# Shaping a nanobody against arsenate reductase

Target, arsenate reductase: MLELYQHPTCSTCKAARKWLDEHEVEYHAINMIDAPPTKETLIHLIEQSKLPVIRFFNTSGNRYRELGLKTVVPNLDIEEAAALLATDGMLIKRPLLTDGKRTTLGFKEPDYEAAWGKETKN

Starting nanobody: EVQLVESGGGLVQPGRSLTLSCAASGFTISNNLMGWYRQAPGKQRELVAAIDEGTGFYADSVKGRFTISRDNAKNSIYLQMNSLRPEDTALYYCALYVSRSSSGLGESYMYWGQGTQVTVSS

This is the structural model for those sequences.
Amino acid sequence: MLELYQHPTCSTCKAARKWLDEHEVEYHAINMIDAPPTKETLIHLIEQSKLPVIRFFNTSGNRYRELGLKTVVPNLDIEEAAALLATDGMLIKRPLLTDGKRTTLGFKEPDYEAAWGKETKN
Amino acid sequence: EVQLVESGGGLVQPGRSLTLSCAASGFTISNNLMGWYRQAPGKQRELVAAIDEGTGFYADSVKGRFTISRDNAKNSIYLQMNSLRPEDTALYYCALYVSRSSSGLGESYMYWGQGTQVTVSS
């Protein structure tokens, strides 16, 4: 089952939900402010993604900038990054869509088509 | 009223150590991200170290030399600064980051202390 960590008023999240609905892809939307992914979940997702941990941070976001995280985040290992991301869902790159095996961060239509469209029979 | 009071700054020779303290009042810090920031003359304020529960996060420039810690019984955080260098000369600020979810709406605020001066010079 696809889980979509998102924020209802985020324009990028709205675009992702629209794409998923139009392509008849089933998903469970989670408000990542109320129910952010746990540290353990984030460790798993980061490990499986094989992406640098910075890709999971909303580096253009106000919370990231206000905390001054650019001096710290490049030096974090996976456990440290997951711990920090779990403190505030606004720090996490959104939308985050996962089936537990594959994860996409943010929304770009070609990326969604490659990751979710072909395998969902739409 | 939330107040943060820093202490422990001073003039020290290169290679020496200092411990900074930040005592909080009007707020119980045990569940919040806190940090130490510094501002050198002519520079922008930068995050030096942050702590969430028992996990510390560090800027590259201080990793291995500085240690942040928390004492919940004293409602305080500390910064142990070892192997001090002239480049560490700055006004050091304690900060408390408060993030709250209210019906799916994120709110945040930063509280700042007045700062304590650290000068590393022969």

The site is mostly helical. The target's L67, V72, L76 and L84 offer a hydrophobic surface, bordered by R63, E66, E80 and D88, while I33 and D34 sit on a loop. The nanobody engages it with all three CDRs and part of its framework. Numbering is sequential along each chain, not by an antibody scheme.

All structures and binding effects here are computed predictions, not laboratory measurements. Each trial mutates the parent sequence, the best design so far.

## Trial 1: Y97W and S103K

With Y97W and S103K in CDR3, predicted binding is reduced. The binder's Y97 hydrogen-bonds to the target's R63 and D88; tryptophan lies against R63, E66 and L67 but makes neither bond. Position 103 gives up only a glancing contact with target D34, so the missing tyrosine hydroxyl is the likelier cause.

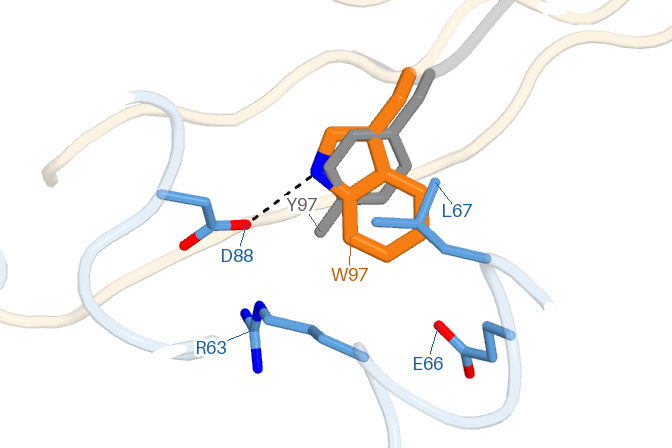
Y97W beside target R63, E66, L67 and D88, with the old side chain gray, the new one orange and target residues blue. Only one of the repeated predictions is pictured each time, with dashes for its possible hydrogen bonds; some don't hold up in repeat predictions, and the text doesn't count them.

## Trial 2: Y97K and M110K

The CDR3 pair Y97K and M110K comes out far behind in the prediction. Both original side chains rest on the target's L67, and the variant cannot be placed reliably. Plausibly, lysines cover that leucine poorly and are repelled by target R63.

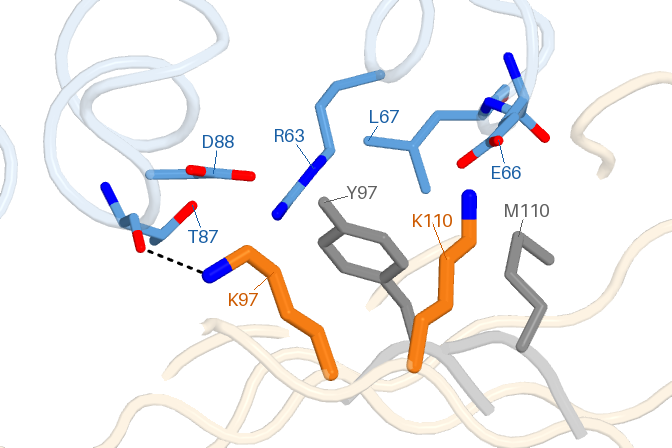
Y97K and M110K with target R63, L67 and D88.

## Trial 3: F57L and S101D

Combining F57L in CDR2 with S101D in CDR3 has a strongly negative predicted effect. In the parent, F57 covers the target's L76, E80 and L84, while S101 meets target I33 and hydrogen-bonds to D34. No dependable complex emerges. An aspartate facing D34 could be responsible, as could a poor fit of leucine.

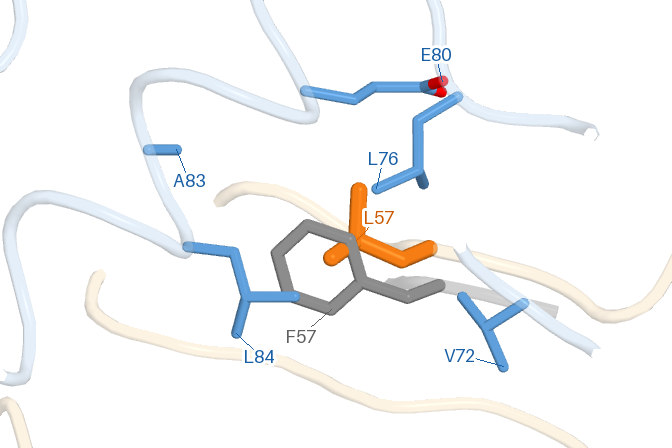
F57L among target L76, E80 and L84.

## Trial 4: D52Y and T55V

D52Y and T55V, both in CDR2, improve predicted binding and are carried forward. Tyrosine keeps the aspartate's contact with target T87, and valine settles against target E80, where threonine had no stable partner. Added packing may help, as may removing a negative charge near an acidic helix; the trial does not separate them.

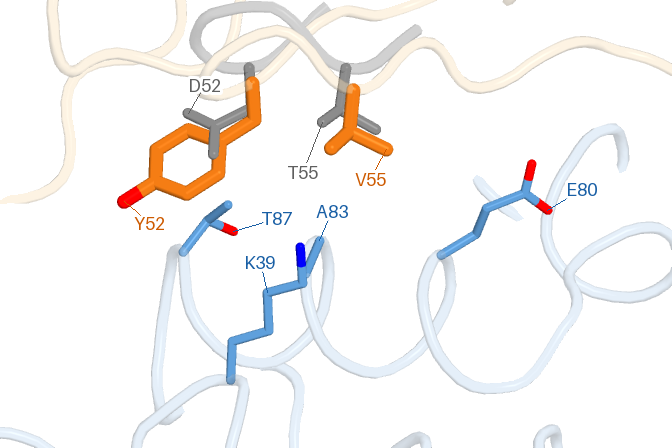
D52Y and T55V with target K39, E80, A83 and T87.

## Trial 5: S108D and M110Y

For S108D and M110Y in CDR3, the predicted effect is negative. Position 108 trades its hydrogen bond to target R63 for a salt bridge, but brings its charge close to target D88. Y110 still covers target L67 and adds hydrogen bonds to R63 and E66. Repulsion may outweigh these gains, along with the loss of the binder's S99 bond to D88 and framework contacts with target T71.

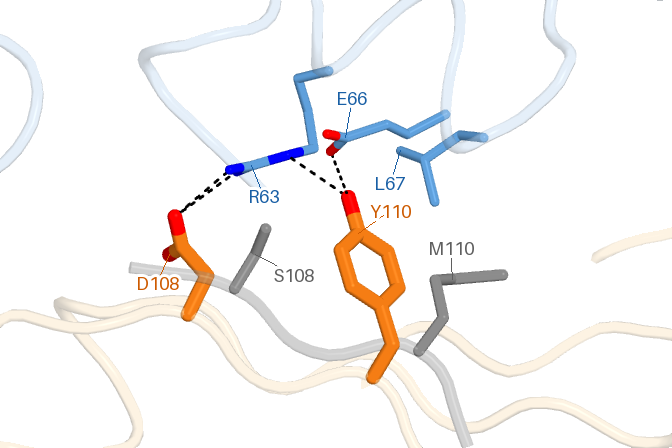
S108D and M110Y beside target R63, E66 and L67.

## Trial 6: Y97D

On its own, Y97D reduces predicted binding. Aspartate forms a salt bridge with target R63, but abandons the tyrosine's packing against L67 and hydrogen bond to D88. The binder's S99 and G106 lose hydrogen bonds too. A charge pair apparently cannot replace a ring that serves both nonpolar and polar neighbours.

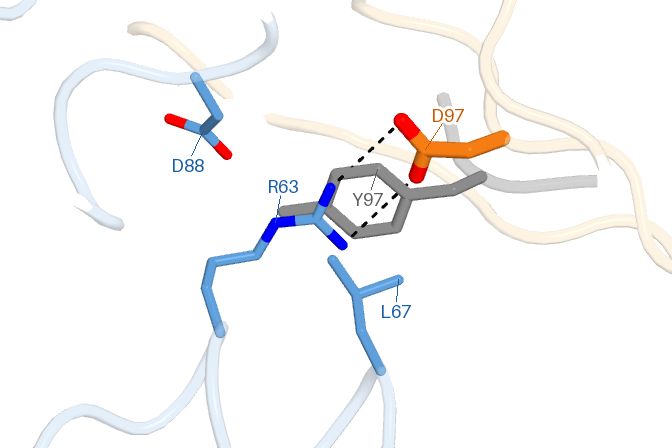
Y97D with target R63, L67 and D88.

## Trial 7: S102A

S102A in CDR3 leaves predicted binding unchanged, and the parent sequence stays. Serine only grazes target D34 and alanine has no lasting contact, so this hydroxyl seems dispensable.

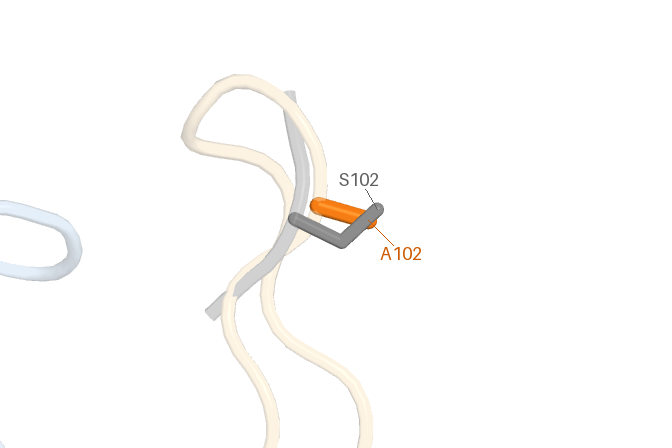
S102A, with no target residue near enough to draw.

## Trial 8: V55R and S108E

With V55R in CDR2 and S108E in CDR3, predicted binding is sharply reduced. R55 exchanges valine's contact with target E80 for a salt bridge to E79, but approaches target K39. E108 pairs with target R63 yet lies near D88, and the binder's G106 loses its backbone bond to R63. Each new charge meets a like charge as well as a partner, which may explain the cost.

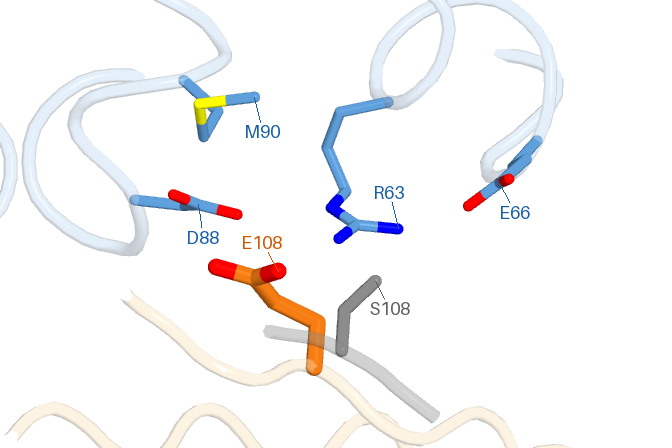
S108E among target R63, E66, D88 and M90.

## Trial 9: F57I

The single CDR2 mutation F57I comes out ahead in the prediction and joins the parent sequence. Isoleucine touches the same target residues as phenylalanine: L76, E80 and L84. Elsewhere, the binder's L33 reaches target T87 and its E53 pairs with target K39, albeit near E40, while framework contacts with target G68 and T71 disappear. The compact, beta-branched side chain may let the nanobody seat differently. Leucine branches differently, and its earlier result is entangled with S101D.

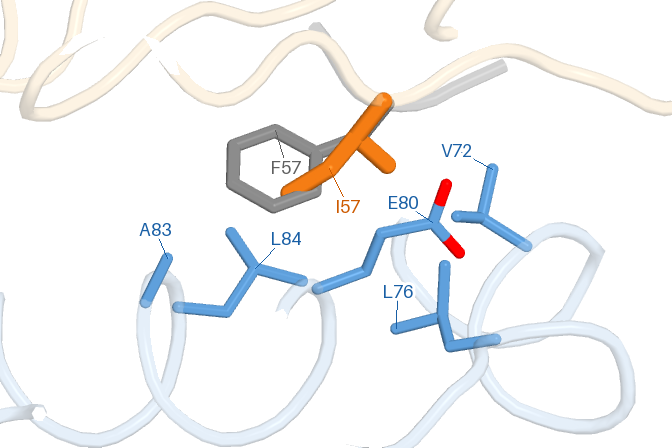
F57I among target L76, E80 and L84.

## Trial 10: L33Y and Y97F

L33Y in CDR1 and Y97F in CDR3 together have a negative predicted effect. Y33 keeps the target's L67 and L84 but loses T87. F97 lies against target R63 and L67 without a hydroxyl for D88, and the binder's E53 salt bridge also goes. This again suggests that the Y97 hydroxyl matters, though L33Y may share the cost.

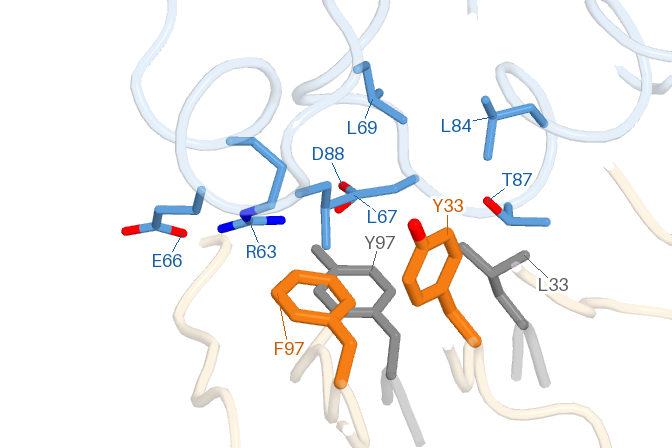
Y97F and L33Y with target R63, L67, L84, T87 and D88.

## Trial 11: Y52K and S108R

After Y52K in CDR2 and S108R in CDR3, predicted binding is essentially unchanged, and neither is kept. Lysine preserves the tyrosine's contacts with target A83 and T87. R108 gains a salt bridge to target E66, but sits beside the positive R63 that serine hydrogen-bonded, and the binder's E53 parts from target K39. Gains and losses may cancel.

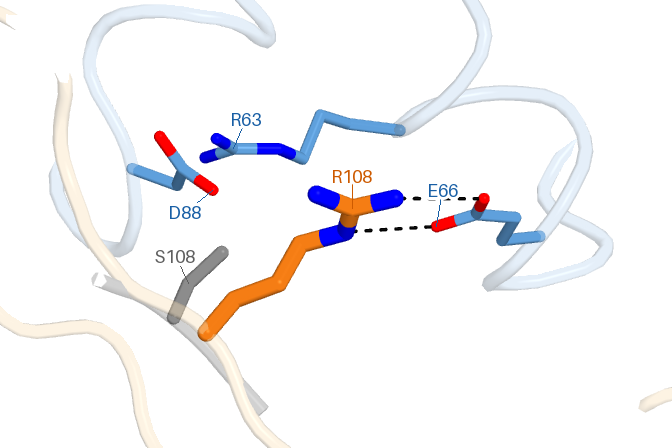
S108R beside target R63, E66 and D88.

## Trial 12: S99V and G106S

For S99V and G106S in CDR3, the predicted effect is positive, and both enter the parent sequence. Valine rests against target D88, as serine did. G106 had no persistent contact in this parent, whereas S106 hydrogen-bonds to target R63 through both backbone and side chain. That neutral grip on the arginine is a plausible explanation, although neither mutation is tested alone.

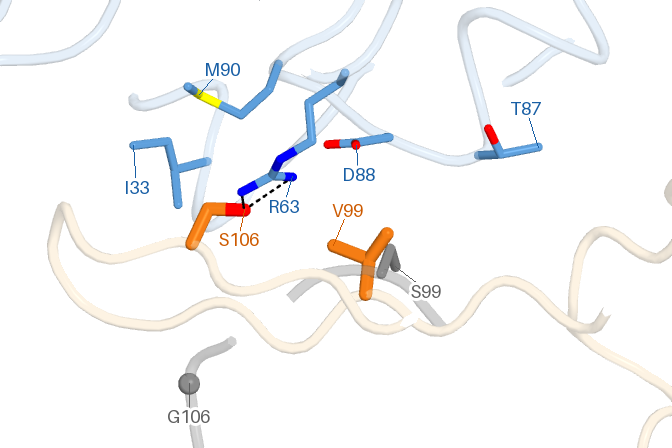
G106S and S99V near target R63 and D88, with the old binder superposed on the new pose.

## Trial 13: G56R

G56R in CDR2 comes out level in the prediction and is not retained. Like glycine, arginine merely skims target E80. The binder's E53 loses its salt bridge to target K39, but also its unfavourable proximity to E40.

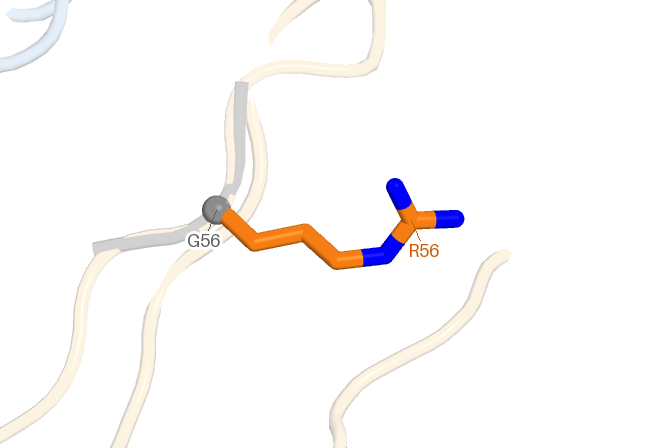
G56R, with no target residue within drawing distance.

## Trial 14: G54D and S103G

Pairing G54D in CDR2 with S103G in CDR3 has a neutral predicted effect, so the parent stands. D54 hardly reaches target K39, and G103 loses the backbone hydrogen bond that serine made to target D34. Both positions appear peripheral.

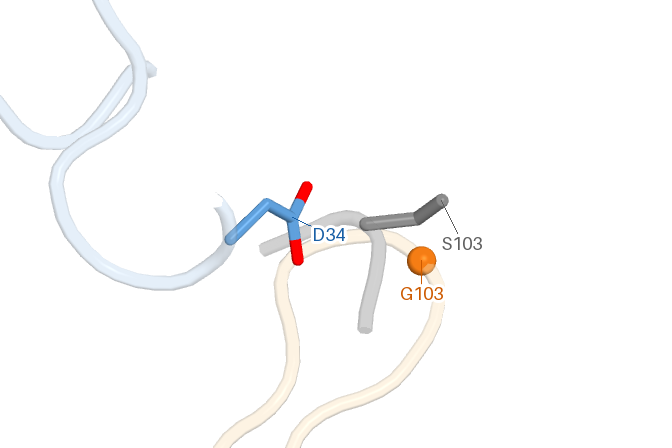
S103G beside target D34.

## Trial 15: Y58F

With Y58F in CDR2, predicted binding stays about the same, and tyrosine remains. Either ring only brushes target V72, so the hydroxyl probably has little to do at the interface.

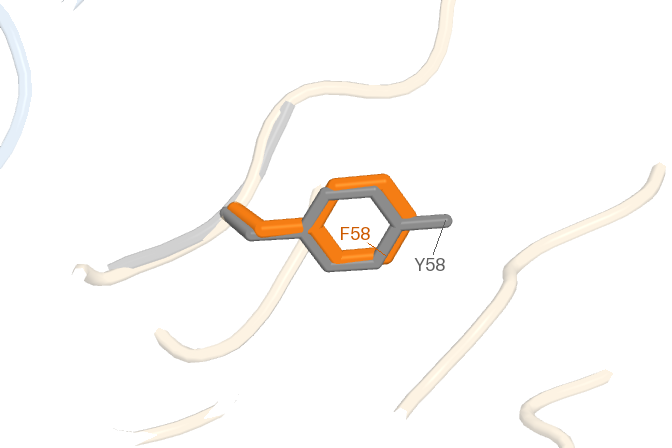
Y58F, with no target residue close enough to show.

## Trial 16: L33V and V99K

L33V in CDR1 and V99K in CDR3 put the design far behind in the prediction. The shorter V33 retains target T87 but no longer reaches L67 or L84. K99 touches target D88, as valine did, without forming a salt bridge. Uncovering the hydrophobic surface is a likely cost, and new contacts from the binder's L47 and Y52 apparently do not compensate.

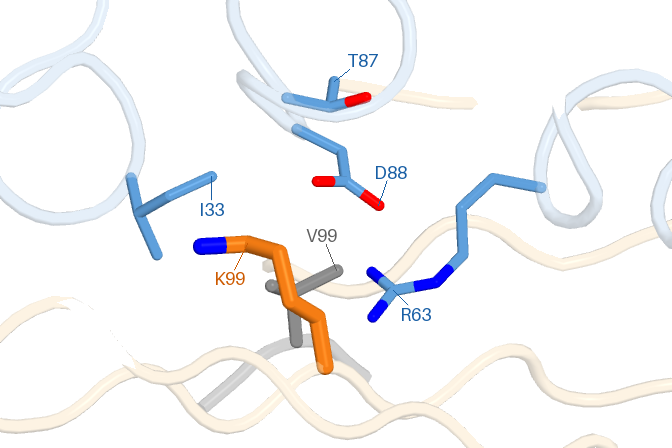
V99K with target I33, R63, T87 and D88.

## Trial 17: I57K and E107D

I57K in CDR2, together with E107D in CDR3, greatly reduces predicted binding. The parent's I57 sits against target E80 and L84, whereas its E107 scarcely meets target R63. The variant's placement is too uncertain to read contacts from, but a charge against L84 is the more obvious suspect.

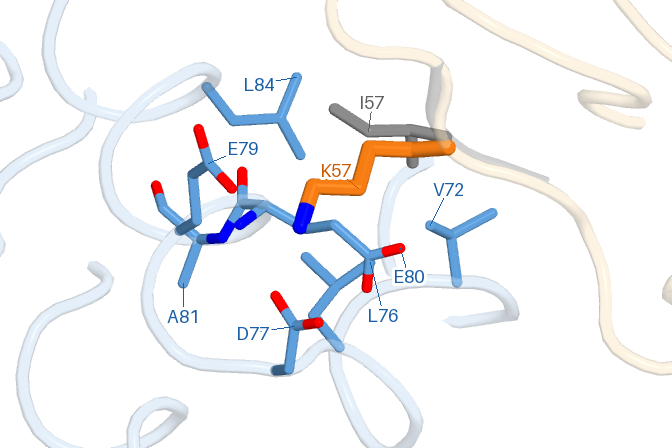
I57K near target L76, E80 and L84, with the variant superposed on the earlier design's pose.

## The final design and what the target wants

The best design, from trial 12: EVQLVESGGGLVQPGRSLTLSCAASGFTISNNLMGWYRQAPGKQRELVAAIYEGVGIYADSVKGRFTISRDNAKNSIYLQMNSLRPEDTALYYCALYVVRSSSGLSESYMYWGQGTQVTVSS

It carries D52Y, T55V, F57I, S99V and G106S. Its interface is confidently modelled, and it comes out far ahead of the start in the prediction.

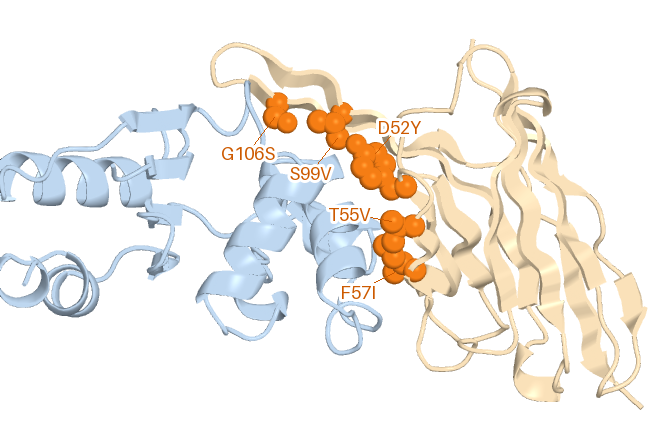
The final complex, with the target pale blue, the binder pale orange and side chains that differ from the start as orange spheres.

The predictions favor nonpolar cover for the target's helices. The binder's L33, Y37, Y97 and M110 surround target L67, with position 33 apparently needing leucine's reach. In CDR2, Y52, V55 and I57 line the target helix from E79 to T87. Isoleucine at 57 is the only gain isolated by a single mutation, while 52 seems also to accept lysine's long side chain.

Around the target's R63 and D88, the predictions favor neutral residues: tyrosine at binder position 97, with both ring and hydroxyl, hydrogen-bonding serines at 106 and 108, and a compact side chain at 99. Binder positions 54, 56, 58, 102 and 103 tolerate the changes tried.

They argue against replacing the binder's Y97, shortening its L33, or placing acids at 108 or lysines at 57 and 110, although most of that evidence comes from paired mutations. Opposite charges lie close together on this target, and no variant that introduces a charged side chain improves predicted binding, even when it gains a salt bridge.